Side-chain swaps in a minibinder against ribokinase

The binder covers a stretch of ribokinase made of an exposed strand edge, a hydrophobic patch beside it, and neighboring loops and helical turns rich in serine and alanine. Ribokinase is the enzyme that phosphorylates ribose.

Target sequence: MPAKVVVVGSLNMDLVTRASRLPRAGETLIGQTFSTVPGGKGANQAVASARLGADVSMIGCVGTDAYGTQLREALRVEGIDCQAVSTVDGSSGVALIVVDDSSQNAIVIVAGSNGELTPASLQAFDSVLQAADVIVCQLEVPMNTVGYALKRGRELGKTVILNPAPASAPLPAEWYASIDYLIPNESEAGALSGVTVDSIDSAKAAATQLIQAGAGKVIITLGSQGALFTDGQGFEHLLAPKVRAVDTTAAGDTFVGGFAAALANGKSEAEAIRFGQVAAALSVTRAGAQPSIPTLHDVQGFVPS

Starting binder, 70 residues: GMTVDEGPNEVVIDMNASDEDIEELRDFLEELVRRGKITPDLADAVLSIVQSIKKKVDDKTPIIVIIHFS

The predicted pose of the binder on its target:
């Protein structure tokens, strides 16, 4: 398959534990209270694209620690080209994930080596960007590096996707002109647009603000309510398949990765959104982050209820 | 400083590992508990993790905290 997706983004080791297992005040946190799982939004979206039918190259950074080796190997076994995954002195990125007895969880992220991915790093791997059909970015590497990747992708005439996750503030205004597909969830759309998204109508208002800011097209993911798409000429509300949710952890990354893969393979926008929605729906029926991500075969075999 | 974006289903907190930001985090987590948004156990867990990270990094190290509501 000649379709090439390049992901510029994070690799994290996810350290997962339950709230009841953590030490109380005055106790020392120890690594044995955590399970370890490869993660990071960049890595997850790369794995999703690879499993869903794209040739994938990853641009990112890992540390010199044992996690760095494990994170690189986790991508390699998926067939992802890691020649642009640099190793830098220091610790790999981590996401400390706390789950409690309710449906709540919390994530504490320390960037580690992801903070060492620079515009110079991207310049060194410009041939990887030049080979892309689709370039995908998130917000778990330095903002100046994301801005560089978006701008360079636009200069090269590539399809540029930004999943603005996680977001707590508006994007730099100059980024929007470089973004072909801006794909926030409801909360991120609110953070970027200043419009709280809690309905289809407020999703349309938020998307309108993001189009007016200069984004090429906007896809707001709405969880079980599907996705809202606009190209600035109108709106399309694409409903998600109904499934019994087990674990929604990877749904967003699966959608973005699947959408990217489908676009790279020449599917129309509507087809690519639908493909990503089916992939995300399948992921939520399975436990885990990366383990929940379906293959192309799984999506092709999906029977809507 | 600490920046907070509170949505209907989650909150995203962008902070540094400074004493000032950690105290603001404590106050905010206590408020979320008072509003019934999170359990005391989850709030304690988040604060314990951030305090442990602070012991290992400098005050300017960025920390992102994401809390998903039930």
């Amino acid at each position: 398959m000649p379709a090439k997706v390049v992901v510029v983004g994070s690799l994290n080791m996810d350290l997962v534990t339950r709230a009841s297992r953590l030490p109380r005040a005055g106790e020392t946190l120890i690594g044995q209270t955590f399970s370890t799982v490869p993660g990071g939004k960049g890595a997850n979206q790369a794995v999703a694209s690879a499993r869903l039918g794209a040739d994938v190259s990853m641009i990112g950074c890992v540390g010199t620690d044992a996690y760095g080796t494990q994170l690189r190997e986790a991508l390699r076994v998926e067939g992802i080209d890691c020649q642009a995954v640099s190793t830098v002195d220091g610790s790999s990125g981590v996401a400390l994930i706390v789950v409690d007895d309710s449906s709540q969880n919390a994530i504490v992220i320390v960037a580690g080596s992801n903070g060492e991915l620079t515009p110079a790093s991207l310049q060194a791997f410009d041939s990887v960007l030049q080979a892309a059909d689709v370039i995908v970015c998130q917000l778990e590497v330095p903002m100046n590096t994301v801005g560089y990747a978006l701008k360079r992708g636009r200069e090269l005439g590539k399809t540029v996707i930004l999943n603005p996750a996680p977001a707590s503030a508006p994007l730099p205004a100059e980024w929007y002109a470089s973004i072909d597909y801006l794909i926030p969830n409801e909360s991120e759309a609110g953070a970027l647009s200043g419009v709280t998204v809690d309905s289809i109508d407020s999703a349309k208002a938020a998307a309108t603000q993001l189009i007016q800011a200069g984004a090429g097209k906007v896809i707001i993911t709405l969880g079980s309510q599907g996705a809202l798409f606009t190209d600035g000429q109108g709106f399309e509300h694409l409903l998600a398949p109904k499934v019994r949710a087990v674990d929604t952890t990877a749904a967003g990354d699966t959608f973005v990765g699947g959408f990217a893969a489908a676009l790279a393979n020449g599917k129309s926008e509507a087809e690519a959104i639908r493909f990503g929605q089916v992939a995300a729906a399948l992921s939520v029926t399975r436990a885990g982050a990366q383990p929940s991500i379906p293959t192309l075969h799984d999506v092709q075999g999906f029977v809507p209820s | 400083g600490m920046t907070v974006d509170e949505g209907p289903n989650e909150v995203v907190i962008d902070m540094n590992a400074s004493d000032e930001d950690i105290e603001e985090l404590r106050d905010f987590l206590e408020e979320l508990v008072r509003r019934g948004k999170i359990t005391p156990d989850l709030a304690d867990a988040v604060l314990s993790i951030v305090q442990s990270i602070k012991k290992k990094v400098d005050d300017k190290t960025p920390i992102i905290v994401i809390i998903h509501f039930s």

At the start, binder Ile64, Ile66 and His68 in the third strand pair backbone to backbone with target Ile109, Ile107 and Asn105. The binder's second helix rests on the hydrophobic patch, while its first two strands reach target Ser168 and Ser187.

All structures and outcomes here come from computational predictions of the interface, not from measurement. Each round applies swaps to the working design, the best binder so far, and is judged against it.

Round 1 makes the swaps Lys37Leu, Ala45Leu and Ile63Val, and the predicted verdict is strongly destabilizing for binding. Originally, the backbone of binder Lys37 bonds to target Gln104, helical Ala45 rests on target Ala19, and Ile63 only grazes the target strand. The variant cannot be placed reliably, so no single swap can be blamed. The starting design stays.

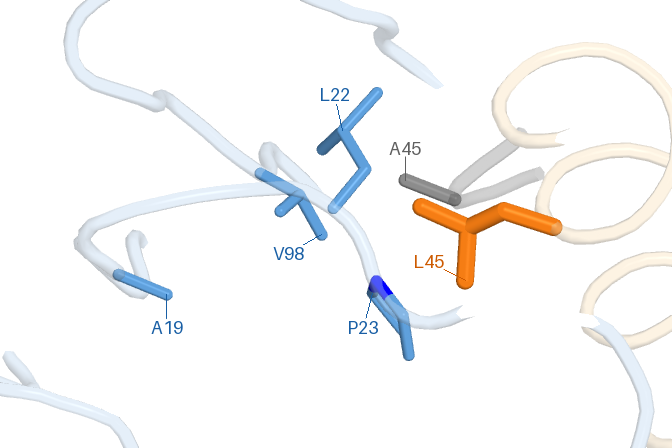
Ala45Leu near target Ala19, Leu22, Pro23 and Val98, with the old side chain gray, the new one orange and target residues blue. Here and below, any dashes link polar atoms that lie close in one sampled model; the description keeps to bonds found in a majority of the models.

Following Leu42Val and Pro62Leu in round 2, the target is expected to be bound far worse. Binder Leu42 reaches from the helix to target Val98, Gln104, Asn105 and Ala106, whereas Pro62 makes little contact. A shorter valine, less suited to helices, might lose that packing, but the pose is too uncertain to tell. Both swaps are dropped.

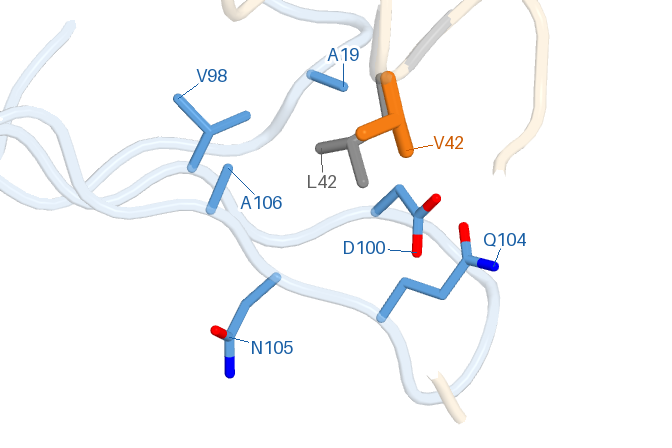
Leu42Val, laid onto the earlier design's pose, with target Val98, Gln104, Asn105 and Ala106.

In round 3, the variant with Asn9Val and Asp44Gly is predicted to lower affinity sharply. Binder Asn9 in a loop and Asp44 in the second helix only brush target Glu186 and Arg24, and their replacements make no lasting contact. Such small losses hardly explain the result. Glycine may loosen the helix, or valine strain the loop. Neither is kept.

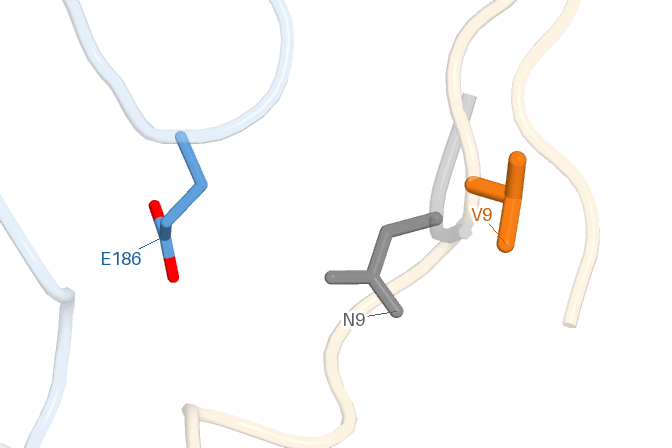
Asn9Val near target Glu186.

When round 4 introduces Pro8Phe and His68Arg, modelled binding is greatly weakened. Binder Pro8 is a loop residue skimming target Val197, while His68 pairs with and packs against target Asn105. Either bulkier replacement could disturb the fit, but no trustworthy pose emerges to show how. The starting design remains.

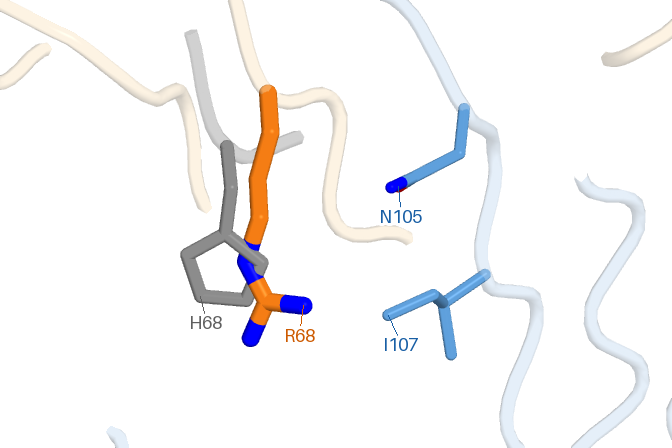
His68Arg with target Asn105 and Ile107.

Round 5 brings Asp5His, Thr39Arg and Pro62Glu, which together seem to help predicted binding. In the binder's first strand, His5 keeps the aspartate's packing on target Ser168 and Ala191, adds Gly190, and hydrogen-bonds to the backbone of target Ser187. Loop residue Arg39 turns a hydrogen bond with target Asp100 into a salt bridge, pairing opposite charges. Glu62 extends the backbone pairing to target Ala111. Binder Glu10 also no longer sits close to the like-charged target Glu188. The credit cannot be divided, and all three swaps enter the working design.

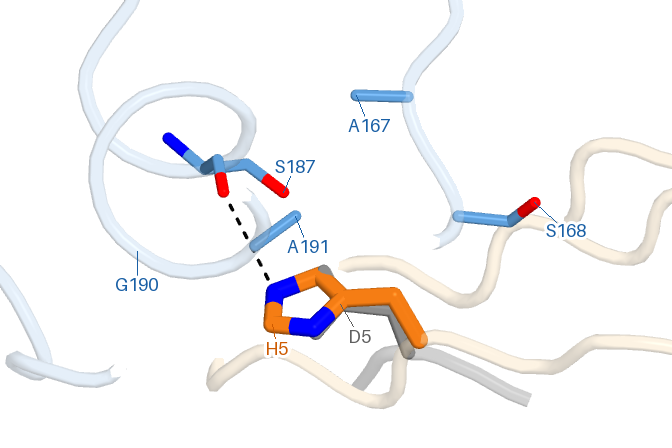
Asp5His among target Ser168, Ser187, Gly190 and Ala191.

Were the binder to take on Arg39Lys and Ile49Gln, as in round 6, the computed result would be little change in binding. Lysine keeps the salt bridge to target Asp100, suggesting that either positive side chain serves. Helical Ile49 packs against target Val108, while polar glutamine only grazes target Pro23, Leu29 and Leu96, at no evident overall cost. The working design stands.

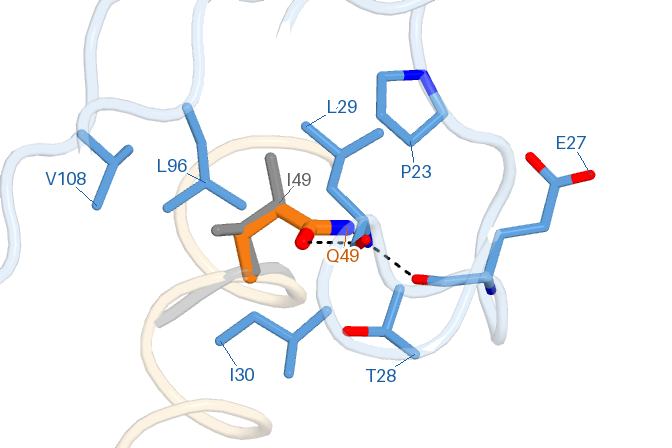
Ile49Gln near target Pro23, Leu29, Leu96 and Val108.

Round 7 tries Gly7Ser and Asp14Arg, and the predicted verdict is stabilizing for binding. Binder Gly7 offers no lasting contact, but serine packs on target Ser187. In the second strand, Asp14 scarcely reaches target Ser168. Arginine lies against target Ser168 and Leu139 and hydrogen-bonds to the backbone of Leu139 and Pro166, plausibly because its long side chain carries donors out to carbonyl oxygens. Both swaps are carried forward, with their separate shares unknown.

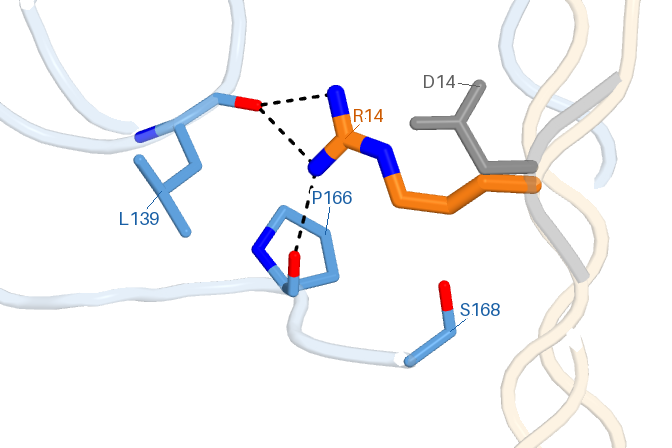
Asp14Arg with target Leu139, Pro166 and Ser168.

Following Val4Ala and His68Asn in round 8, the target is predicted to be bound about as well as before. Binder position 4 only brushes target Ser168 either way. Asn68 loses the histidine's packing on target Asn105 but keeps the hydrogen bonds, so a compact polar side chain appears sufficient. Neither swap is adopted.

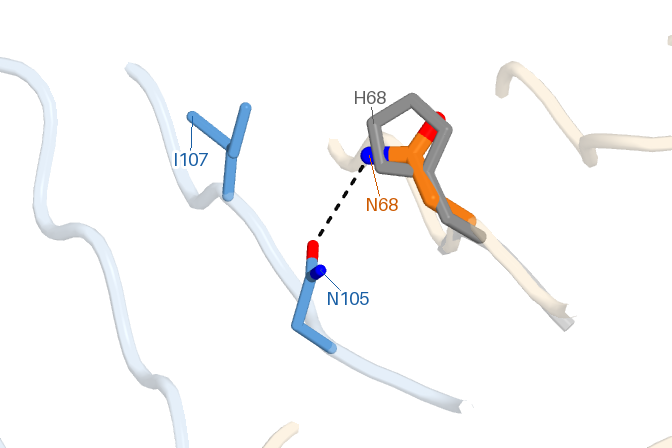
His68Asn with target Asn105 and Ile107.

The round 9 variant, Ala45Arg with Ser48Ala and Phe69Met, is predicted to preserve affinity. From the helix, Arg45 gains a hydrogen bond to the backbone of target Val99, and Ala48 just reaches target Ser20. Met69 loses the backbone bond that Phe69 makes to target Gln104. Gain and loss may cancel, and bulk at position 45 is evidently tolerable in this design. Nothing is carried forward.

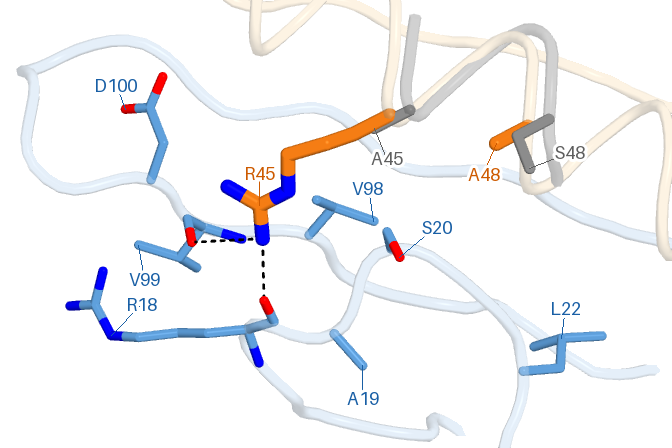
Ala45Arg and Ser48Ala near target Ser20, Leu22, Val98 and Val99.

When Glu62Pro and Phe69Leu are introduced in round 10, modelled binding is essentially unchanged. Leu69 gives up the backbone bond to target Gln104. The restored proline keeps the backbone bond to target Ala111 and packs on it, suggesting that glutamate is not essential to the round 5 gain. The working design stays.

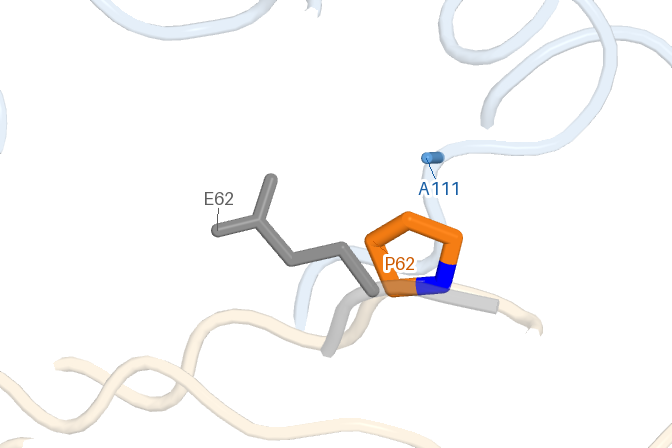
Glu62Pro beside target Ala111.

Round 11's swaps, Phe28Glu and Glu62Gly, seem to do little to predicted binding. Position 28, in the binder's first helix, stays off the target. Gly62 still bonds to target Ala111, an interaction that needs no side chain. Both are set aside.

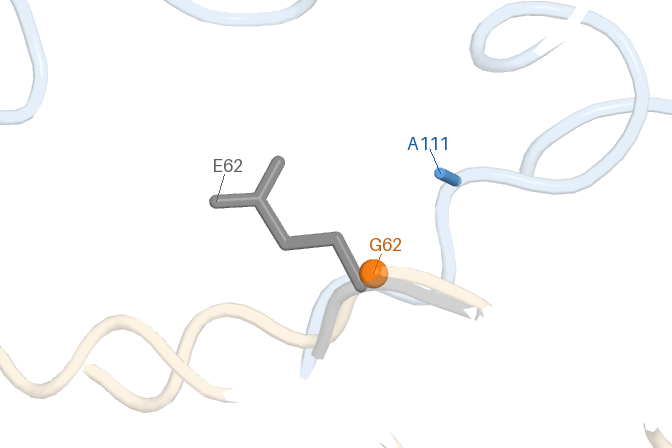
Glu62Gly beside target Ala111.

With Lys37Ile and Glu62Gln in round 12, the expected result is no real change in binding. The new residues keep their backbone bonds to target Gln104 and Ala111, respectively, although binder Arg14 loses some packing. Lysine's charge appears dispensable at position 37. The swaps are not kept.

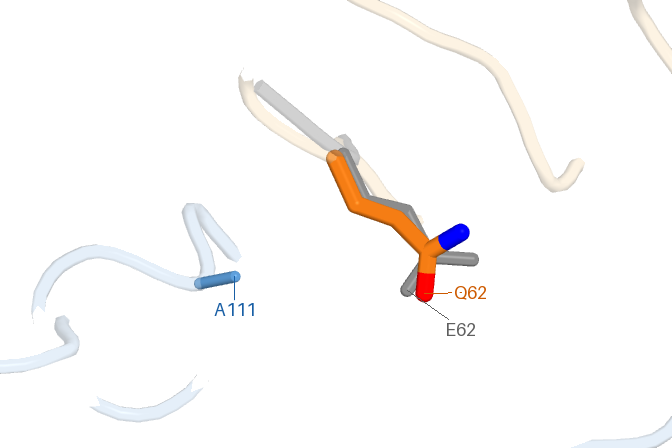
Glu62Gln beside target Ala111.

Round 13 combines Ser7Lys, Glu10Pro and Ser48Ala, and the predicted verdict is strongly destabilizing. Binder Ser7 and Glu10 both pack on target Ser187, and Glu10 hydrogen-bonds to it, but lysine and proline hardly reach it. Binder His5 also loses a bond to the backbone of target Ala191. Proline lacks a backbone NH and may distort the second strand. Ala48 makes no lasting contact and is tolerated in round 9, so suspicion falls on the other two swaps. All are dropped.

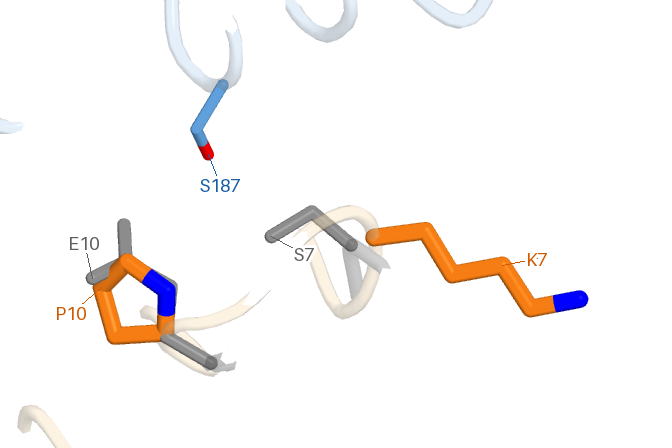
Glu10Pro and Ser7Lys around target Ser187.

Following Ser48Asp and Lys55Asp in round 14, the target is expected to be bound about equally well. Both lie on the binder's second helix. Asp48 only grazes target Arg24, forming no salt bridge, and position 55 stays clear of the target. The working design is unchanged.

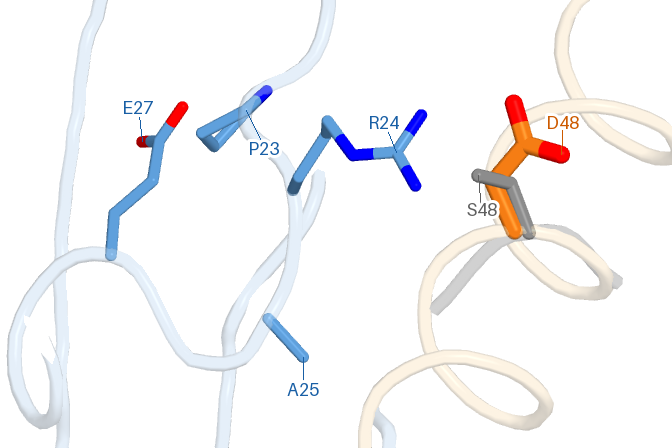
Ser48Asp near target Pro23, Arg24 and Glu27.

In round 15, the variant with Ala45Val, Ser52Asp and Ile53Thr is computed to preserve affinity. Val45 packs on target Leu22 and Val98, where alanine makes only glancing contact with the patch. Position 52 stays off the target, and Thr53, branched like isoleucine, still rests on target Val110. The added packing brings no net gain, and the swaps are left out.

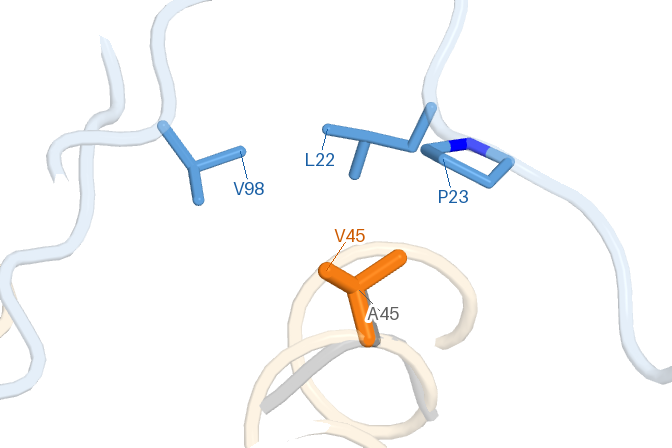
Ala45Val with target Leu22, Pro23 and Val98.

When round 16 introduces Ser7Glu, Lys37Pro and His68Asn, predicted binding stays much the same. Glu7 still packs on target Ser187, so length alone is unlikely to explain round 13. Pro37 keeps the backbone bond to target Gln104, and Asn68 again keeps the hydrogen bonds to target Asn105. None is adopted.

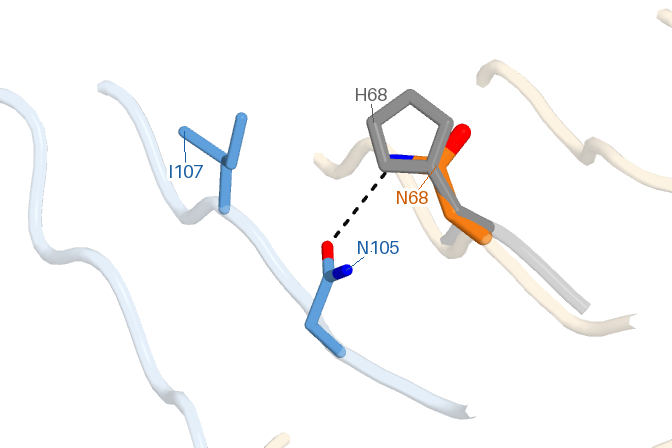
His68Asn beside target Asn105 and Ile107.

The best design overall comes from round 7 and carries Asp5His, Gly7Ser, Asp14Arg, Thr39Arg and Pro62Glu. It is predicted to bind far better than the start, with a confidently modelled interface.

Final binder: GMTVHESPNEVVIRMNASDEDIEELRDFLEELVRRGKIRPDLADAVLSIVQSIKKKVDDKTEIIVIIHFS

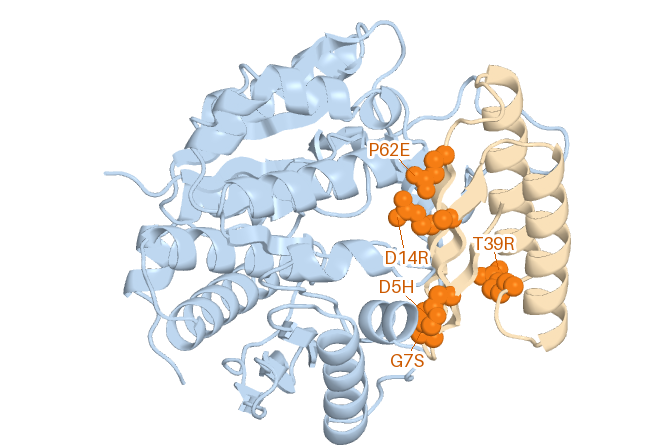
The whole final complex, target pale blue and binder pale orange, with side chains that differ from the start as orange spheres.

The predictions favor a binder that pairs its backbone at positions 62, 64, 66 and 68 with the target edge from Ala111 to Asn105. Position 62 accepts varied side chains, and 68 suits histidine or asparagine. Binder Val12, Ile64 and Ile66 supply hydrophobic packing around target Pro166. Ile49 and Ile53 cover the hydrophobic patch, though they tolerate glutamine and threonine, respectively.

The predicted gains come with polar contacts around this core: histidine at binder position 5 and arginine at 14 reaching the target backbone, a positive charge at 39 facing target Asp100, and serine at 7 joining Glu10 against target Ser187. Swaps on the helix margin bring no predicted benefit.

The predictions argue against the combinations that put proline into the second strand, glycine or valine at helix positions 44 or 42, or bulkier residues at 8 and 68, and against the leucine-rich set of round 1. These swaps are only tested in groups, so each is a warning rather than an isolated cause.